The binder covered a patch of an OmpR-family DNA-binding response regulator from Bacillaceae, a surface built from helices, short strands and the loops beside them. It mixed lysines and arginines with a glutamate and several aromatic and small side chains. The binder was a helical miniprotein of 76 residues. All structures and binding effects described here were computed, and only experiments could confirm them.

Target sequence: MSVLLIEDDSAIAGIIQEYLRREGLSVIWCDDGLKGYHTFLDECVQLVIVDLMLPYMDGFTLCSRFRAHSNVPIIVVSAKQGDFDKLHSFDLGVDDYVTKPFSPLELLARVKAQLRRHHHSSNTSMPNFKNEAPLSFADITIDRRGCRVLVNGQPLSFTLKEYELFLYLAENPGKTFTKEALYQHIWHEDSVDIRTVTVHIKNIRHKVSDGKRRPKYIETVWGVGYKFIGHEKK

Starting binder: SHHQRRLMRELARHLRGRVLRDFRRAYAMYREDAAEDSEESAEGLEIFLEWFFRQRPRELAGLQGLQRRLIRRIRQ

Computed backbone of the complex, before any changes:
Amino acid sequence: MSVLLIEDDSAIAGIIQEYLRREGLSVIWCDDGLKGYHTFLDECVQLVIVDLMLPYMDGFTLCSRFRAHSNVPIIVVSAKQGDFDKLHSFDLGVDDYVTKPFSPLELLARVKAQLRRHHHSSNTSMPNFKNEAPLSFADITIDRRGCRVLVNGQPLSFTLKEYELFLYLAENPGKTFTKEALYQHIWHEDSVDIRTVTVHIKNIRHKVSDGKRRPKYIETVWGVGYKFIGHEKK
Amino acid sequence: SHHQRRLMRELARHLRGRVLRDFRRAYAMYREDAAEDSEESAEGLEIFLEWFFRQRPRELAGLQGLQRRLIRRIRQ
């Protein structure tokens, strides 16, 4: 599996490469955004790690360009700690955000988690899948084999985390989950910022055209969290 | 907004016990989520109130008139 690393600091890049390569991951390192963008177009990469503070190209613009071409996992690494930058990254479809300074082991764990989820959705070469039948509700189908959400047979543009969050809710209909519980289940750690869940729910609702006043799929249980209320078709 | 918060304090004065605790928790989450969008819209608050009253029809049956009045004032 190939990981594209876009980071202009060679010391930080060296540490990341060392930890990822120890786990058997191929790493392509680019020290600027333009080279990184062209490499992304030319190589078959399974995950992108990108620093927001790149010379010559805005990291937000770069993430937007990657997302326009692919649903590959994007992890942002940045010294920016402002809530706006984190939430803006998730609005652009970034899958995870890691602030500097970071533990290299933490970053590795996030990379492995993203690759595990994306492998499940993109490369279904594993023949022994449990409970992979599609889930059908009103206007939509959750294709568990293809890790997609479909409307009238056409796939919606879900990021991997949006898919995983929506599926988790749909597999547990009528159960109310706190933002903390959802974060832990989908991101595999204690919450760094639970507003990440809020943004993902907002994006999911927009993409499935869920009603604001009378939702068909996701209910906000104010003061508690979120619950799936869609009725499965047989 | 300052106006919307004043209206919600008025509603809270009519609530007791478990219902008041539930309202405080629910409204706190609503405010947190609305602040993320950089917008506290009148429509959003109306939808929140409709949801809250819908969850507790027996407990809030005597407050339907207040609900309607609050919704009108939110739209100002």

Each variant was made from the best design so far, the incumbent, and compared with it. The first carried A26H, in the binder's second helix, where alanine had rested against target W222. The change was predicted to weaken binding greatly, and no reliable bound arrangement emerged. The imidazole ring probably needed more room than the tryptophan left.

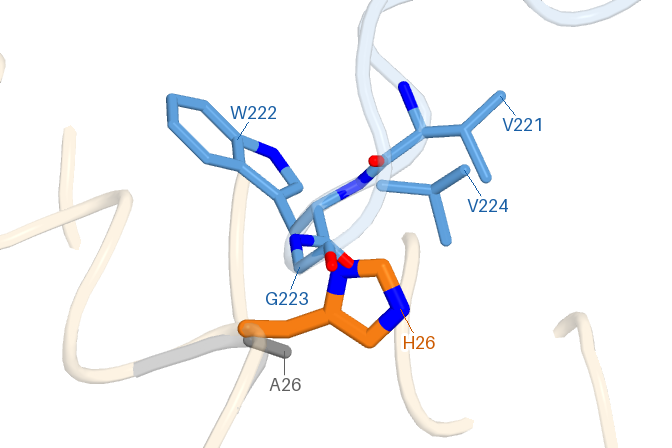
A26H is overlaid on the incumbent's pose near target W222 and G223, with the old side chain gray, the new one orange and target residues blue. Here and below, any dashes link polar atoms that lie close in one sampled model; the text goes by what most predictions agree on, which may be fewer bonds.

M29V/D33R/W51R altered both the second and third helices. Binder M29 had lain against target W222, G223 and G225, and D33 had formed a salt bridge with target K179. Binder W51 had hydrogen-bonded to target E219 and the T220 backbone while touching V221 and W222. The variant ranked far worse, with no dependable model of the complex. Lost packing and an arginine facing K179 were both plausible causes, but their effects could not be separated.

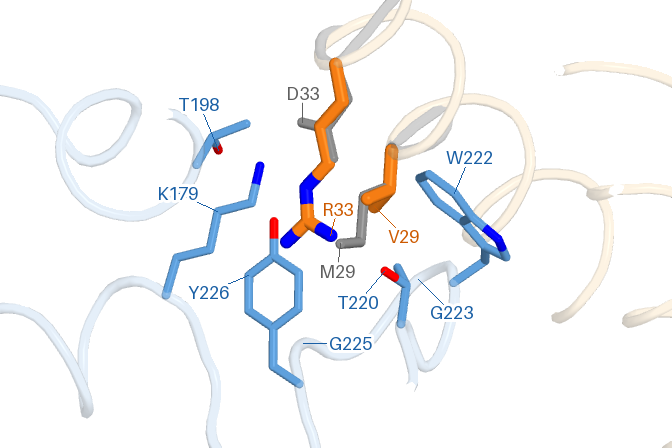
M29V and D33R are overlaid on the incumbent's pose beside target K179, T198 and W222.

In A26L/F48A/E50D, binder A26 and F48 had both touched target W222, and E50 had paired with target R213. The predicted loss was large, and the binder could not be placed with confidence. Adding bulk at one tryptophan contact while removing it at another may have spoiled the fit, although the shorter acid could also have contributed.

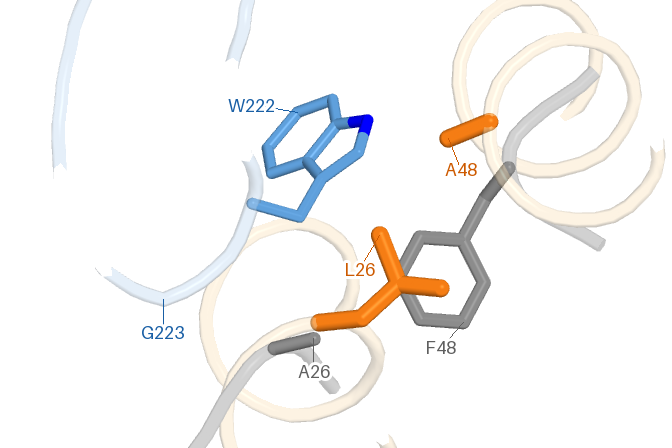
A26L and F48A are overlaid on the incumbent's pose next to target W222 and G223.

F48W enlarged the binder's aromatic ring that had leaned on target W222. It underperformed badly in silico and gave no trustworthy pose. Aromatic character alone was apparently insufficient, perhaps because an indole could not fit the space that held a phenyl ring.

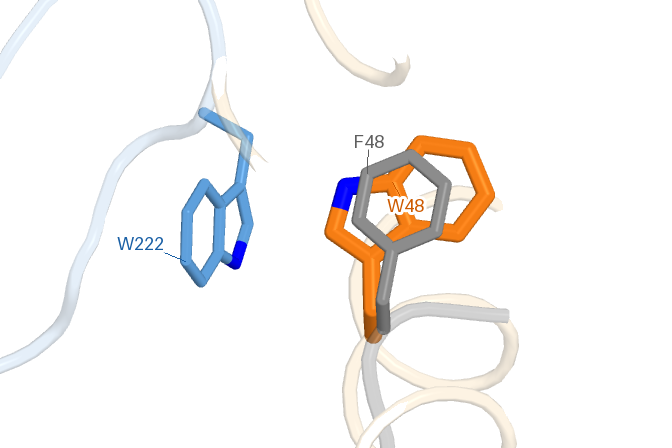
F48W is shown with target W222.

M29V, now alone, replaced the methionine lying along target W222, G223 and G225. It ranked far worse, again without a credible complex. Valine is short and branches near the backbone, so it probably could not follow the target's loop as flexible methionine did, and it is also less favorable in a helix.

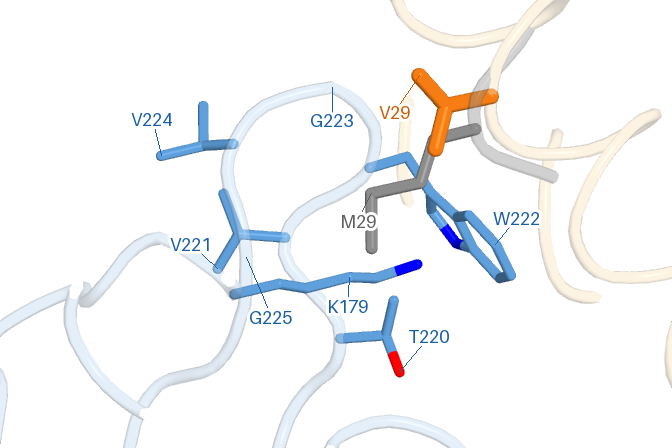
M29V is shown beside target W222, G223 and G225.

S1G/D33E/G44A changed two binder residues with no lasting target contact and lengthened the acid that had met target K179, T198 and W222. This variant was predicted to bind more tightly and became the incumbent. Binder E33 kept the salt bridge, also packed against K179 and added a hydrogen bond to target Y226, while G1 and A44 made no consistent contact. The longer reach may have helped, but so might alanine's stabilization of the third helix.

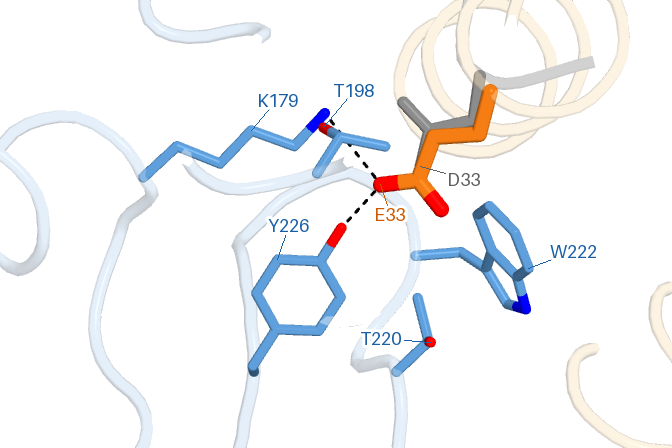
D33E is shown among target K179, T198, W222 and Y226.

E36I replaced a second-helix glutamate that had lain against target R195 and formed a salt bridge with it. The result was a predicted gain, and the change was carried forward. Isoleucine packed against target R195 and T198, and binder E33 gained a hydrogen bond to T198. Exposed salt bridges often contribute little because water competes for both charges, so covering the nonpolar parts of these side chains was plausibly worth more.

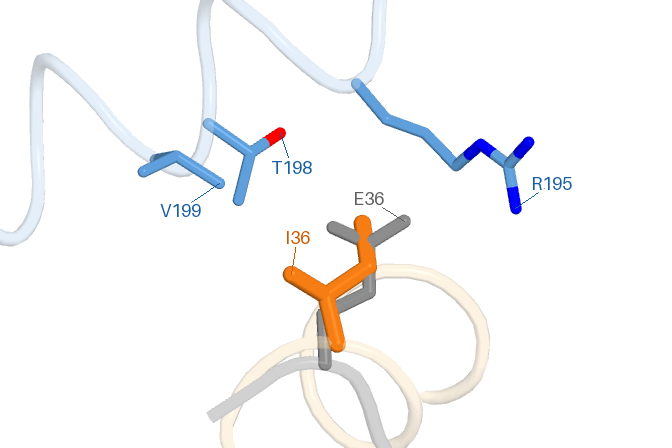
E36I is shown with target R195, T198 and V199.

M29F put a ring where the binder's methionine had contacted target W222, G223 and G225. It ranked worse and was not kept. Phenylalanine retained those neighbors and also reached target K179 and V224, so a wider footprint did not mean a better design. The rigid ring probably conformed less well to the loop.

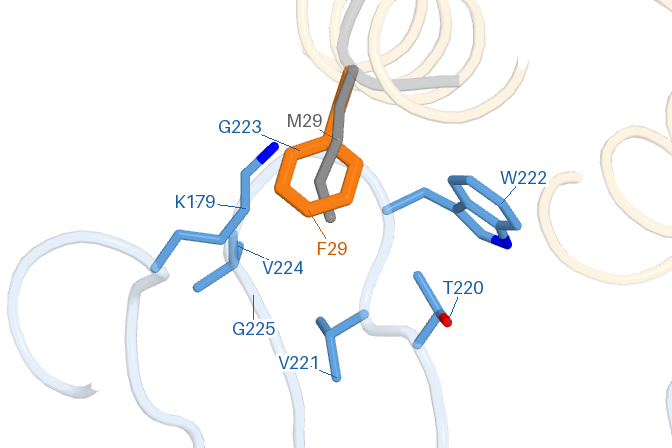
M29F is shown near target K179, W222, G223 and V224.

Q55T shortened a third-helix residue that had only grazed target E219. Predicted binding was essentially unchanged, and the incumbent stayed. Threonine was just as marginal a contact, which suggested that the position mattered little. Elsewhere, a salt bridge between binder E39 and target K212 disappeared without evident cost.

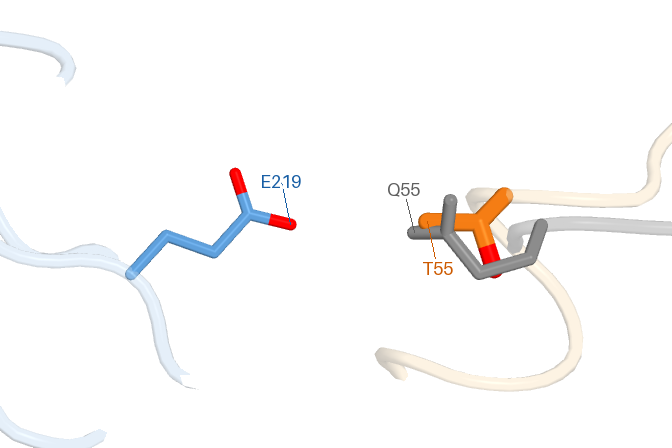
Q55T is shown with target E219.

M29R/Y30G/E39L replaced two binder residues that had pressed on target W222, along with the loop glutamate paired with target K212. It was predicted to weaken binding sharply, and no convincing pose was found. Glycine removed an aromatic contact and may have loosened the helix, while arginine would have brought positive charge near target K179. No single change could be assigned the blame.

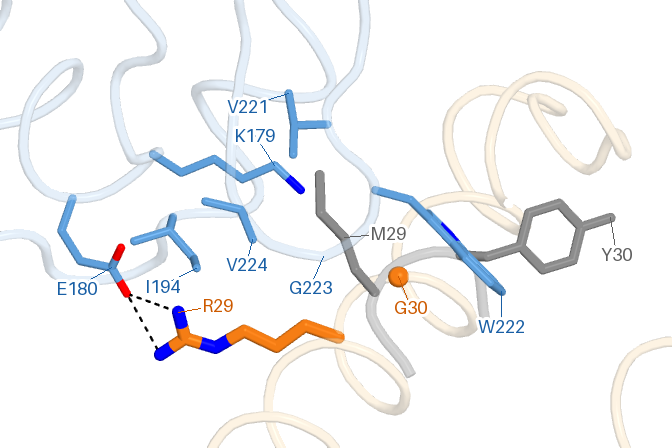
M29R and Y30G are shown with target K179, E180 and W222.

In M29Q/I47D/E50Y, binder M29 had covered the target's W222 loop, I47 had lain against target K212 and R213, and E50 had paired with R213. The variant ranked far worse. Q29 still touched W222 and hydrogen-bonded to the target's G223 backbone, and D47 formed a salt bridge with R213, but Y50 found no stable partner. Binder E33 also traded target K179 for R205 and lost T198 to binder E32. The new polar contacts apparently did not repay the loss of the original packing and charge pairs.

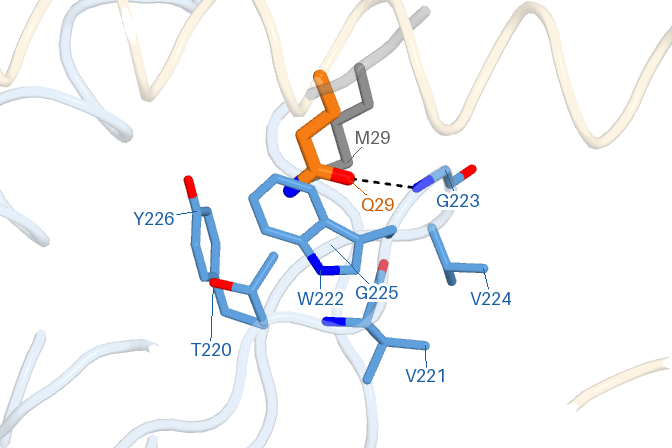
M29Q is shown beside target W222, G223 and G225.

E46R reversed the charge of a third-helix residue that had formed a salt bridge with target R213. A large predicted loss followed. The new arginine sat close to R213, and the salt bridges from binder E33 to target K179 and from binder E39 to target K212 were lost. Repulsion may have shifted the binder enough to disturb distant contacts.

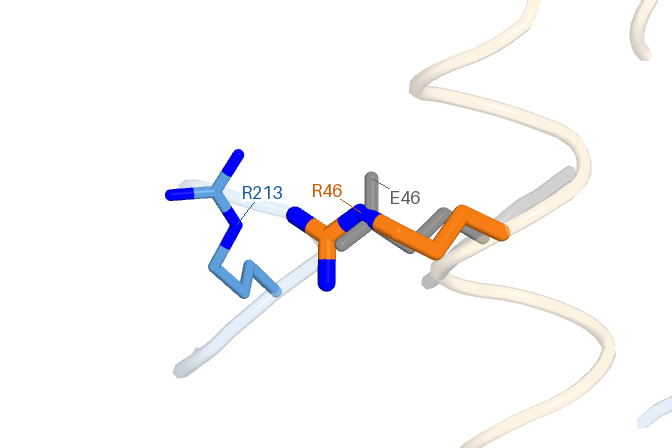
E46R is shown with target R213.

E40D shortened an acid in a binder loop that had no persistent contact with the target. It ranked about level with the incumbent and was not adopted. Aspartate likewise had no partner, as might be expected of a conservative change outside the interface.

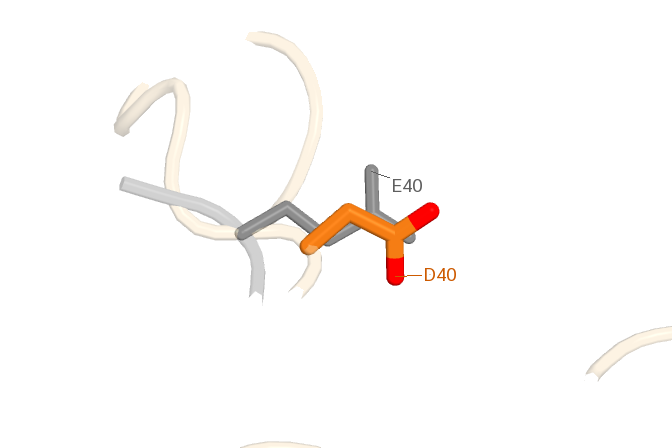
E40D is shown with no target residue near enough to draw.

E50R reversed the other third-helix glutamate paired with target R213. This variant was predicted to bind much more weakly. R50 made no lasting target contact, binder W51 lost its hydrogen bond to target E219, and binder E33 lost its polar links to target K179 and T198. New contacts with target G223 and Y226 did not compensate. Together with E46R, this suggested that the surface around R213 favored an acidic partner.

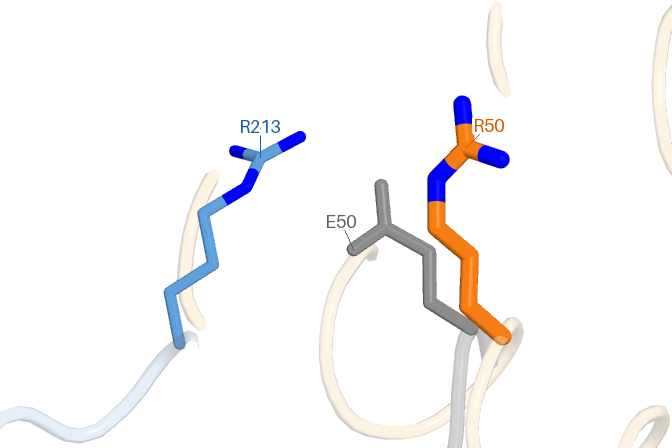
E50R is shown with target R213.

E33D/D37L/Q55T restored aspartate at the binder position facing target K179, T198, W222 and Y226, and replaced two residues that had only brushed target K202 and E219, respectively. It outperformed the incumbent in silico and took its place. D33 kept the K179 salt bridge and the Y226 hydrogen bond, though not the hydrogen bond to T198, and L37 settled against target T198, V199 and K202. Binder E50 added packing against target R213, while binder E39 lost its salt bridge. Leucine's nonpolar contacts were the likeliest source of the gain, since Q55T alone had been neutral, but D37L was never tested by itself.

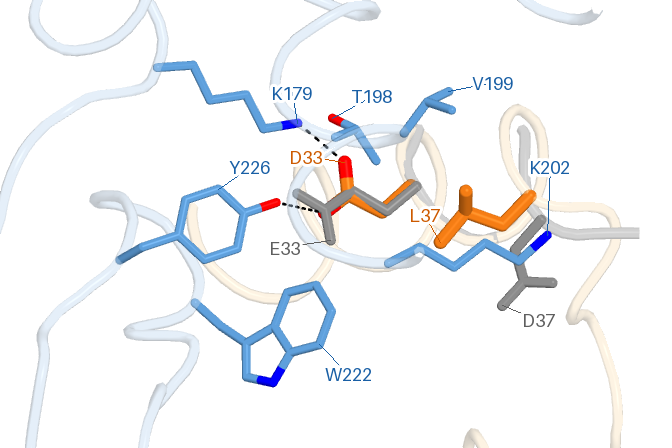
E33D and D37L are shown among target K179, T198, V199 and K202.

D33N/I47Q/W51L neutralized the binder's partner for target K179, made its contact with target K212 and R213 polar, and removed the indole bonded to target E219 and T220. The predicted loss was large, and no reliable complex was obtained. Asparagine cannot form a salt bridge and leucine's side chain cannot hydrogen-bond, so several anchors probably failed together.

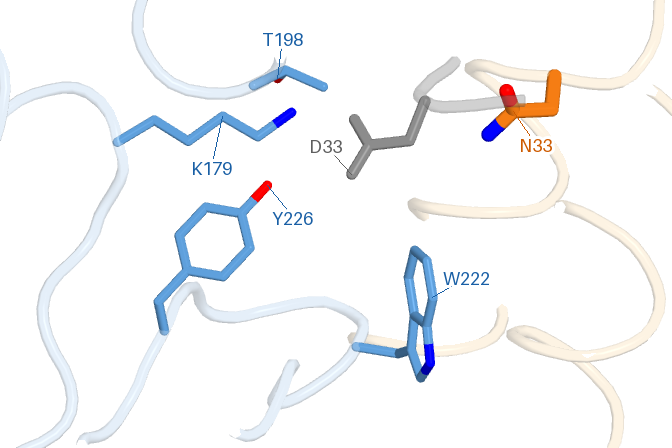
D33N is overlaid on the incumbent's pose near target K179, T198, W222 and Y226.

The best design overall was the one produced by E33D/D37L/Q55T. It differed from the start by S1G/E36I/D37L/G44A/Q55T, ranked far better, and had a confidently predicted interface.

Final binder: GHHQRRLMRELARHLRGRVLRDFRRAYAMYREDAAILSEESAEALEIFLEWFFRTRPRELAGLQGLQRRLIRRIRQ

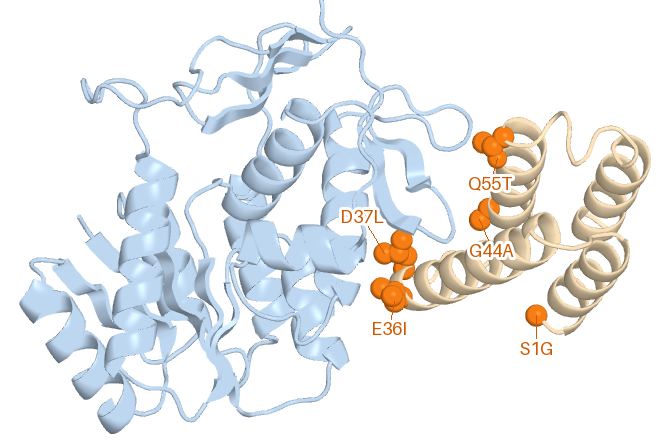
The whole final complex is shown with the target pale blue, the binder pale orange and the side chains that differ from the start as orange spheres.

The predictions favored a close-fitting, largely nonpolar cradle around target W222, made of a small alanine at binder position 26, a flexible methionine at 29 and a phenylalanine at 48. Binder Y30 and W51 completed it, with W51 also hydrogen-bonding to the target's strand, although those two were changed only in combinations. Around this center, the favored designs had an acid of either length at position 33 for target K179, and aliphatic residues at 36 and 37 against the target helix bearing R195, T198, V199 and K202. Near target R213 they kept isoleucine at 47 and glutamates at 46 and 50, of which E50 still formed a salt bridge in the final model. The changes to avoid, by these predictions, were extra bulk at 26 or 48, a β-branched or aromatic replacement for M29, and positive charge facing R213.